Reading an antibody interface one substitution at a time

The target is the phage terminase small subunit from Enterobacterales: MQLSPAQRHSARIEAERLLRQQQSLDTETSLHIQIVALEKDVAAAAAIESRAERMEFKRDVLLPRWMPTAQSWLEGDSVQQNPVFAWCVVWLFDTGQFDQALDWADVAIQRGQETHKR

The starting antibody Fv, numbered sequentially along each chain: VH: EVQLVESGGGLVQPGRSLRLSCTASGFSLSYYDMSWVRQAPGKGLEWVAEIKTKVDGGHTEYAESVKGRFTISRDDSKSIVYLQMNSLRTEDTALYYCTRIMILGIDFSGLFDRFMDVWGKGTTVTVSS VL: DIQMTQSPSSVSASVGDRVTITCRASQSISTLLNWYQQKPGKAPKLLIYAASTLQSGVPSRFSGSGSGTDFTLTISSLQPEDFASYFCQQGYDTTTTFGGGTKVEME

This is the structural model for those sequences.
């Protein structure tokens, strides 16, 4: 069932509240909280004007923050879309970690994951 | 080398003010949430205050024991975090540490661990008549 | 606020001993518990995060376990440099809290 614009706004506000309080109630709620947090991090990186500073942010902050979650998906057998894993692949490329990025990109292709770098 | 260096401690009378500074080097301060932790002589660790990155809204949080008296702030262009301490009390006597906060996702749980991966050596504040 | 109860407050031990320190949270914090070591006159140093993950450079004789409310730090064979104070800290809430500390001292 698709949410109305007002319903999407209310859901986003509630997800931001849960994230601030760090509550996880079930699998769907946990995924929604992760997507909200991930979208804020992607936007934060995009707001950094310096290319060098943006690369440092991805390398030193974003990859350490999200790699355990991405690794958890990688170690499972899921073929569902996982935006955390997909963004980590992009960030591995952006930060010059090409061997790991290519290994993970091969897994993404094998499992049908979309990446955001085209 | 990643480093945090605190300064501005000293001996002051109750009711007076001090401003502590924490200078960061070896990393970009603007990317990290930062905090102050204090330790009274012979006692344990007590979290005092935290400030989020400006990208996350620069929100601050305070321990109940200091709320309304202390203010944490940051100047990312100078790589400095401040702790303004007003209306000081004898129980504020402690060694004050500046800390860098790491945030790490656990898995698909939606939970994030927060911990202090870098600590300064501290600056001593003594509040005595 | 989440209260962290740490025990024992002190332990006398000899080099080679196995030392166990416990930390209990007033509510479930999943695995979001961190351990710090503080040697006399020094700043605290991160040992373990996320209940069981060793920080880089920490010797393998240190281990952490637990989930929910009950957590344990174990030193499998105490070394001379391990005589120090140890603190747990919950990383669950932004208003973080520390345990009261455990002093490990030479017998």
């Amino acid at each position: 069932m698709q949410l109305s614009p007002a319903q999407r706004h209310s859901a986003r506000i509630e997800a931001e509240r849960l994230l601030r309080q760090q509550q996880s109630l079930d699998t769907e709620t946990s995924l929604h909280i992760q997507i909200v947090a991930l979208e804020k991090d992607v936007a934060a990186a995009a707001a950094i004007e310096s290319r060098a500073e943006r690369m440092e942010f991805k390398r030193d902050v974003l990859l350490p923050r999200w790699m355990p979650t991405a690794q958890s998906w990688l170690e499972g057998d899921s073929v569902q879309q996982n935006p955390v894993f997909a963004w980590c692949v992009v960030w591995l490329f952006d930060t010059g970690q090409f061997d790991q990025a290519l290994d993970w990109a091969d897994v993404a292709i094998q499992r049908g994951q979309e990446t955001h770098k085209r | 080398e990643v480093q945090l260096v605190e300064s501005g401690g000293g001996l002051v009378q109750p009711g007076r003010s001090l401003r502590l500074s924490c200078t960061a080097s070896g990393f970009s301060l603007s990317y990290y949430d930062m905090s102050w932790v204090r330790q009274a002589p012979g006692k344990g660790l007590e979290w005092v205050a935290e400030i989020k990155t400006k990208v996350d809204g620069g929100h601050t949080e305070y321990a109940e024991s200091v709320k309304g008296r202390f203010t944490i702030s940051r100047d990312d262009s100078k790589s400095i975090v401040y702790l303004q301490m007003n209306s000081l009390r004898t129980e504020d006597t402690a060694l004050y540490y500046c800390t860098r906060i790491m945030i790490l996702g656990i898995d698909f749980s939606g939970l994030f661990d927060r911990f202090m991966d870098v600590w300064g050596k501290g600056t001593t504040v003594t509040v005595s008549s | 606020d989440i209260q962290m109860t740490q025990s024992p407050s002190s332990v006398s031990a000899s080099v080679g001993d196995r030392v166990t320190i416990t930390c209990r949270a007033s509510q479930s914090i999943s695995t979001l518990l961190n351990w710090y070591q503080q040697k006399p006159g020094k700043a605290p140093k991160l040992l373990i995060y996320a209940a069981s993950t060793l920080q880089s450079g920490v010797p393998s004789r240190f281990s952490g376990s637990g989930s929910g409310t009950d957590f344990t730090l174990t030193i499998s064979s105490l070394q001379p440099e391990d005589f120090a104070s140890y603190f747990c800290q919950q990383g669950y809430d932004t208003t973080t809290t520390f345990g009261g500390g455990t002093k490990v001292e030479m017998e």

Every structure and binding outcome here comes from computation rather than experiment.

The first step is heavy G105A in CDR-H3, where the glycine hydrogen-bonds backbone to backbone with target R65. The mutation greatly boosts predicted affinity and becomes the running best. Alanine keeps that bond, rests against target W66 and adds a backbone hydrogen bond to target T69. Nearby, heavy D107 gains a hydrogen bond to target S72, while heavy F112 loses touch with target R65. The methyl group probably fills a small gap and steadies the loop.

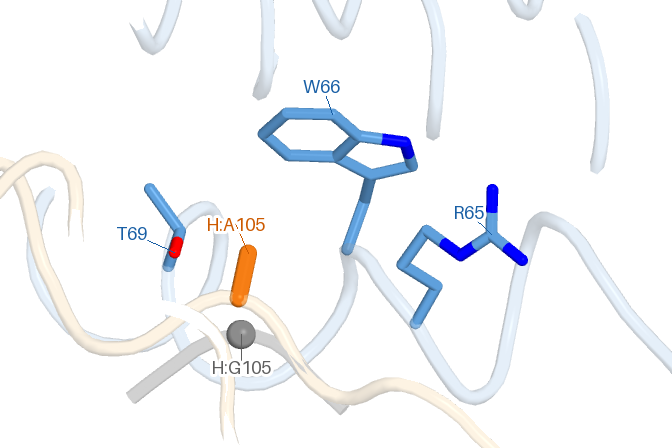
Heavy G105A, with the old side chain in gray, the new one in orange, and target R65, W66 and T69 in blue. Throughout, dashed lines are the polar contacts of just the one model drawn; the text goes by what most predictions agree on, which may be fewer bonds.

Next comes heavy S28T in CDR-H1, where the serine only grazes target E56. Introducing it is predicted to raise binding, and it is carried forward. Threonine hydrogen-bonds to E56 through both backbone and side chain, and heavy Y31 now meets E56 too, though heavy M102 leaves target P64. The branched side chain may hold this stretch in a better position against the helix.

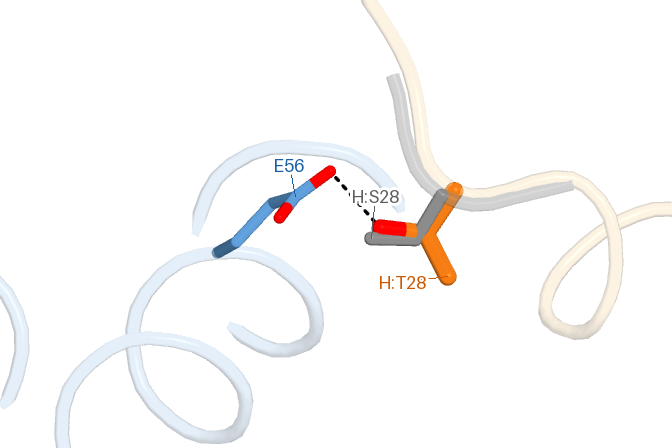
Heavy S28T beside target E56.

The binder is then changed by heavy F112Y in CDR-H3, where the phenylalanine lies against target A37 and W66. What follows for modelled binding is severe impairment, so phenylalanine stays. Tyrosine keeps W66 but loses A37, and heavy D107 loses its bond to target S72, although heavy M102 regains target P64. A hydroxyl is probably costly to bury in this nonpolar spot.

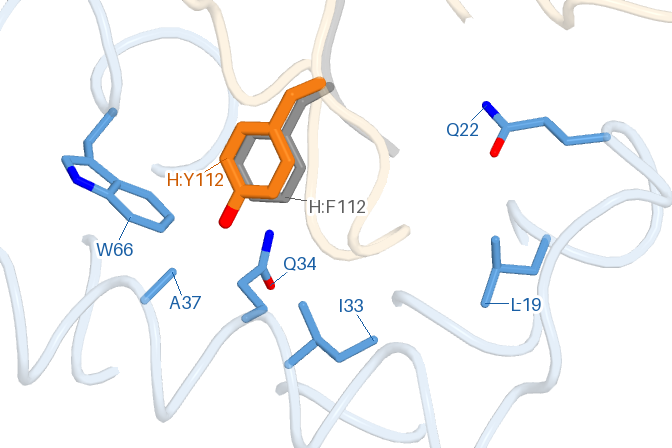
Heavy F112Y among target L19, Q22, I33, Q34, A37 and W66.

Heavy L104A shortens a CDR-H3 leucine that sits against target P68. The predicted outcome is a loss of affinity, and the substitution is dropped. Alanine gives up P68 and merely brushes target P64 and R65. Contacts gained between heavy Y31 and target V61, and between heavy M102 and target P64, do not compensate. This position seems to need enough length to reach the proline ring.

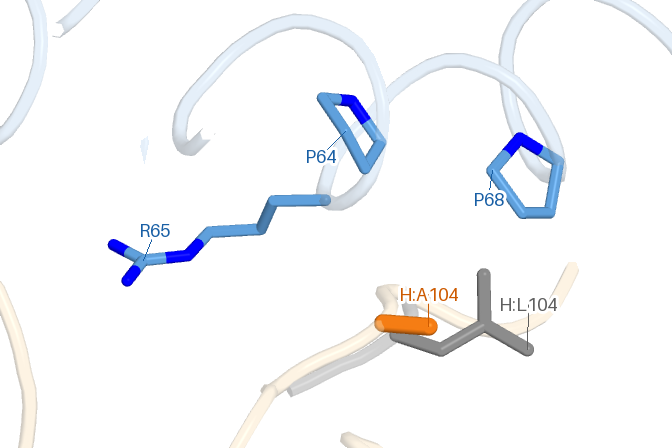
Heavy L104A with target P64, R65 and P68.

Heavy Y31F removes the hydroxyl from a CDR-H1 tyrosine that contacts target I48, E56 and F57 and hydrogen-bonds to the backbone of target E53. The mutation boosts computed affinity and joins the running best. Phenylalanine gives up the hydrogen bond but nestles among I48, E53, E56, F57 and V61, and heavy M102 returns to target P64. A snug fit on this partly hydrophobic patch appears to be worth more than the polar bond.

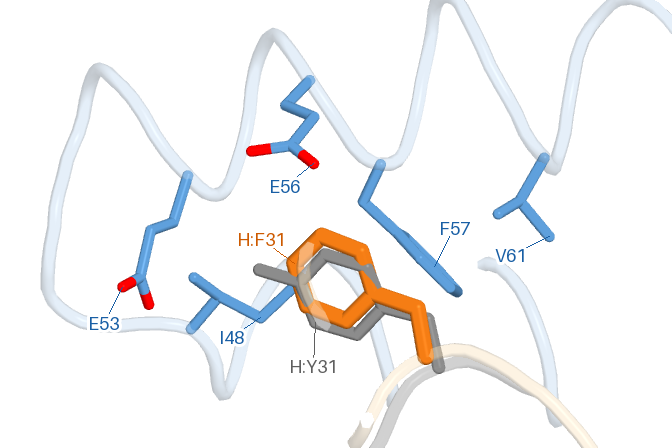
Heavy Y31F among target I48, E53, E56, F57 and V61.

Heavy T28Q replaces the threonine that hydrogen-bonds to target E56. Introducing it is expected to leave binding about the same, so threonine remains. Glutamine trades those bonds for contact with target E53, while heavy V55 meets target A44 and heavy M102 loses target P64. The gains may offset the losses, which suggests that bonding to E56 is not the only useful role here.

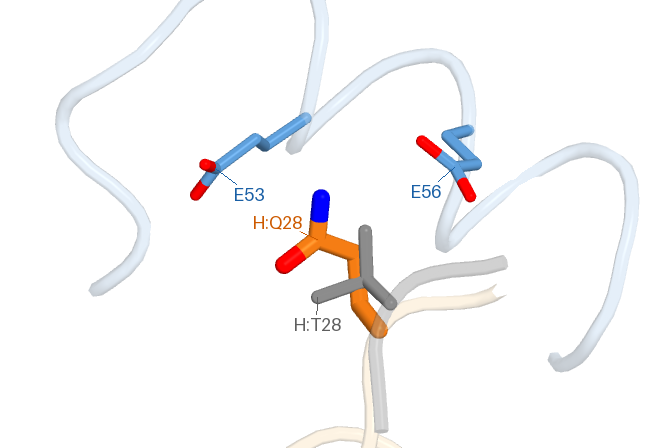
Heavy T28Q with target E53 and E56.

The next step is heavy F27Y, at a CDR-H1 phenylalanine that only skims target E56. No net effect on predicted binding follows, and the running best stands. Tyrosine makes the same faint contact, so its hydroxyl apparently finds nothing useful to do.

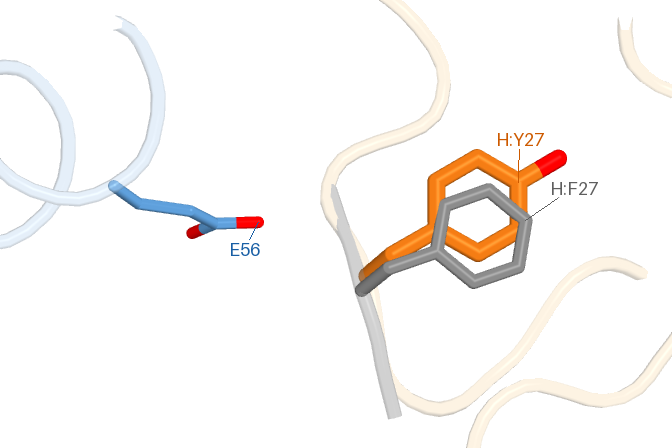
Heavy F27Y near target E56.

Heavy S109F puts a large ring in place of a CDR-H3 serine that has a backbone hydrogen bond with target S30. The computed result is weaker affinity, and serine is kept. The bond disappears, and phenylalanine makes only glancing contact with target S30 and Q34. Its bulk may keep the loop from approaching closely.

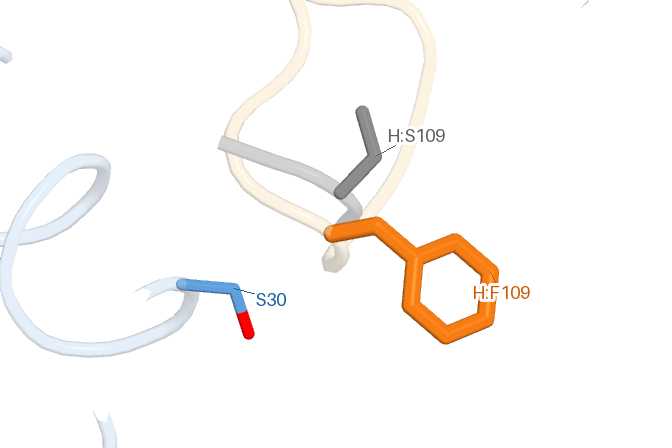
Heavy S109F beside target S30.

In CDR-H2, heavy D56M replaces an aspartate in marginal contact with target K40. The mutation leaves predicted affinity about level and is not adopted. Methionine lies against K40, heavy V55 reaches target A44, and heavy I103 gains a backbone hydrogen bond with target R65, while heavy M102 loses target P64. Nonpolar contact with the lysine may simply stand in for a weak charge attraction.

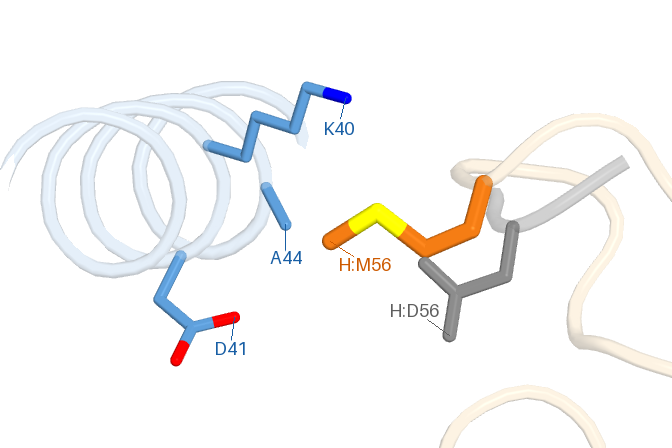
Heavy D56M with target K40, D41 and A44.

Heavy F31N puts a small polar amide in place of the ring that touches target I48, E53, E56, F57 and V61. Introducing it sharply lowers modelled binding, so the ring stays. Asparagine retains only F57, and the antibody shifts on the target. Since both tyrosine and phenylalanine do better, a broad aromatic surface probably anchors this part of the interface.

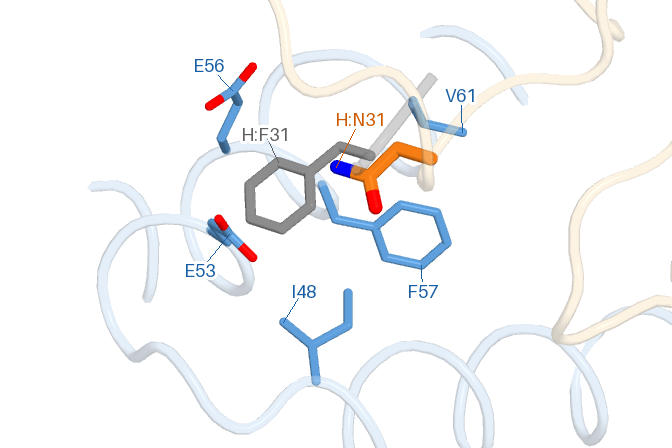
Heavy F31N among target I48, E53, E56, F57 and V61.

The binder is next changed by heavy F112P, at the ring resting on target A37 and W66. Predicted binding is impaired, and the substitution is set aside. Proline has only a faint contact with target E16, the antibody settles differently, and heavy F108 comes away from target W73. Both the missing aromatic ring and proline's constrained backbone could contribute.

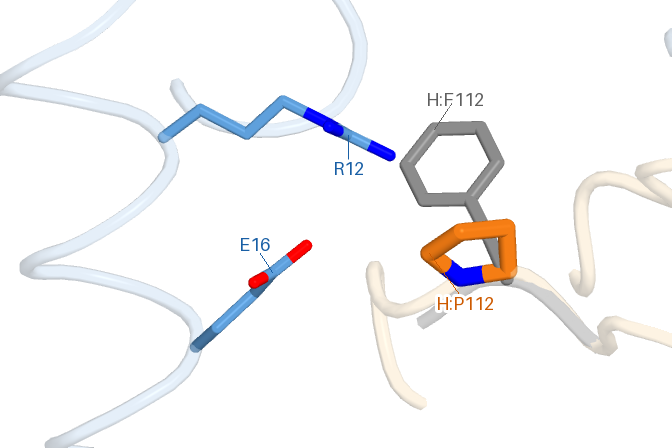
Heavy F112P with target R12 and E16, the old binder laid onto the new pose.

Heavy G58Y adds a large side chain at a CDR-H2 glycine with no consistent target contact. The prediction is essentially no change in affinity, and glycine remains. Tyrosine finds no lasting partner either, probably because it lies too far from the target. Heavy V55 picks up target K40 and heavy L104 picks up target R65, with no evident benefit.

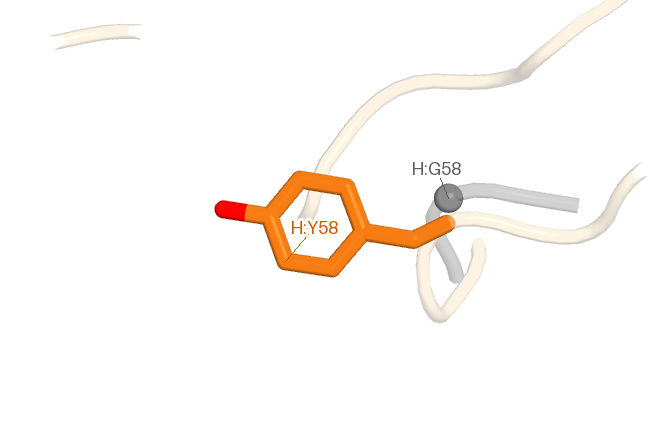
Heavy G58Y, with no target residue close enough to be drawn.

Heavy F112Y is tried again, now with heavy F31 in place and the old ring still against target A37 and W66. The mutation compromises predicted affinity, though less severely than before, and is not kept. Tyrosine touches target L19 and W66 and makes a backbone hydrogen bond with target Q22, but again loses A37. Every replacement tried here gives up A37, which suggests that phenylalanine's fit against it matters.

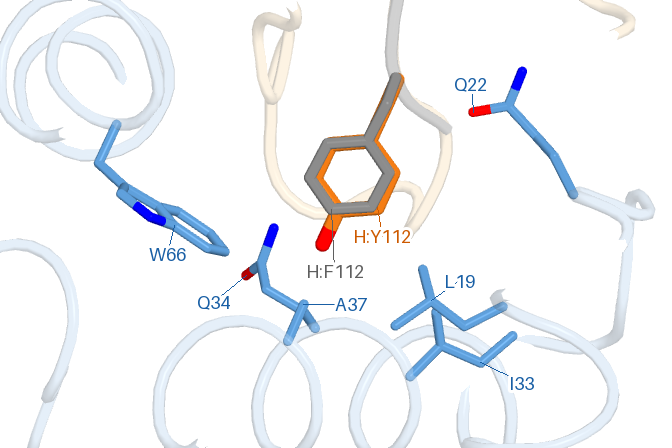
Heavy F112Y with target L19, Q22, I33, Q34, A37 and W66.

Heavy L104M exchanges the leucine on target P68 for an unbranched hydrophobic side chain. Introducing it should leave binding intact, according to the prediction, and the running best keeps leucine. Methionine holds on to P68, although heavy A105 loses its backbone bond with target T69. Set beside alanine, this suggests that nonpolar reach matters more than exact shape.

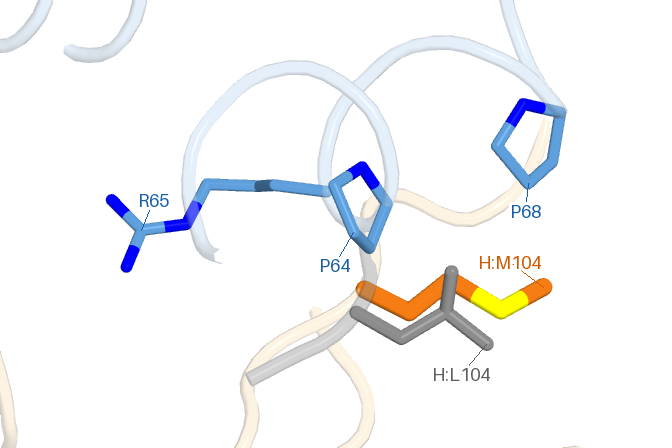
Heavy L104M with target P64, R65 and P68.

With heavy F27N, the ring that skims target E56 becomes a small amide. There is no net effect on computed binding, and phenylalanine stays. Asparagine is just as loosely in touch with E56. With tyrosine also neutral, this side chain seems to contribute little to the interface.

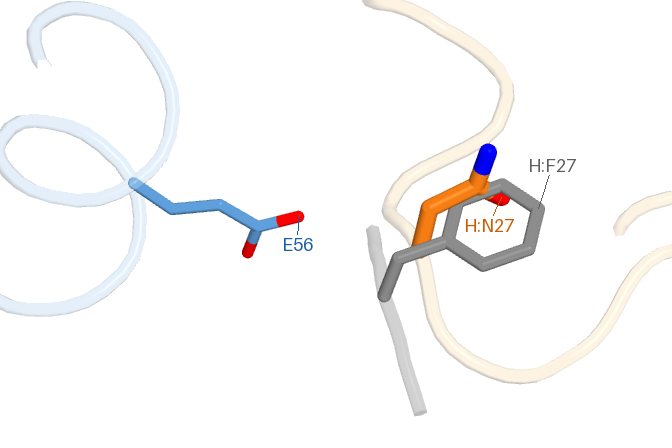
Heavy F27N near target E56.

The best design overall carries heavy G105A, S28T and Y31F. It has a confidently modelled interface and is predicted to bind far better than the start.

Its sequence is: VH: EVQLVESGGGLVQPGRSLRLSCTASGFTLSFYDMSWVRQAPGKGLEWVAEIKTKVDGGHTEYAESVKGRFTISRDDSKSIVYLQMNSLRTEDTALYYCTRIMILAIDFSGLFDRFMDVWGKGTTVTVSS VL: DIQMTQSPSSVSASVGDRVTITCRASQSISTLLNWYQQKPGKAPKLLIYAASTLQSGVPSRFSGSGSGTDFTLTISSLQPEDFASYFCQQGYDTTTTFGGGTKVEME

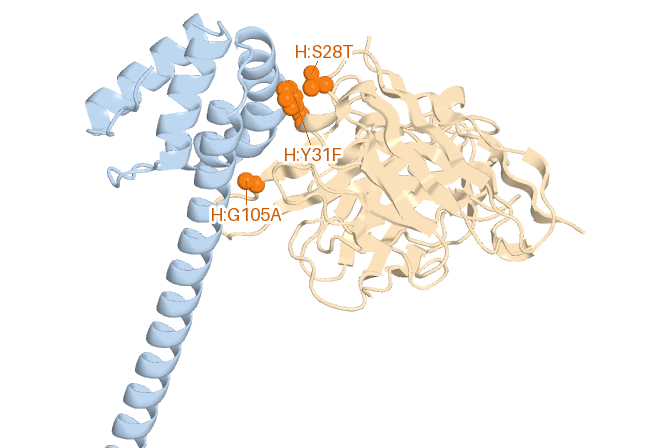
The whole final complex, with the target in pale blue, the binder in pale orange, and the side chains that differ from the start as orange spheres.

Against this target, the predictions favor an interface carried by two heavy-chain loops. In CDR-H1, they favor phenylalanine at heavy 31 for the patch around target I48, F57 and V61. At heavy 28, beside target E53 and E56, threonine beats serine and glutamine does about as well as threonine.

In CDR-H3, they favor leucine or methionine at heavy 104 to reach target P68, alanine over glycine at heavy 105 against target W66, serine at heavy 109 by target S30, and phenylalanine at heavy 112 against target A37 and W66. Heavy Y32, M102, I103, D107 and F108 also make contact, but their preferences are untested.

The things to avoid are a small polar residue at heavy 31, a short side chain at 104, a bulky ring at 109, and tyrosine or proline at 112. The substitutions tried at heavy 27, 56 and 58 make little difference to predicted binding.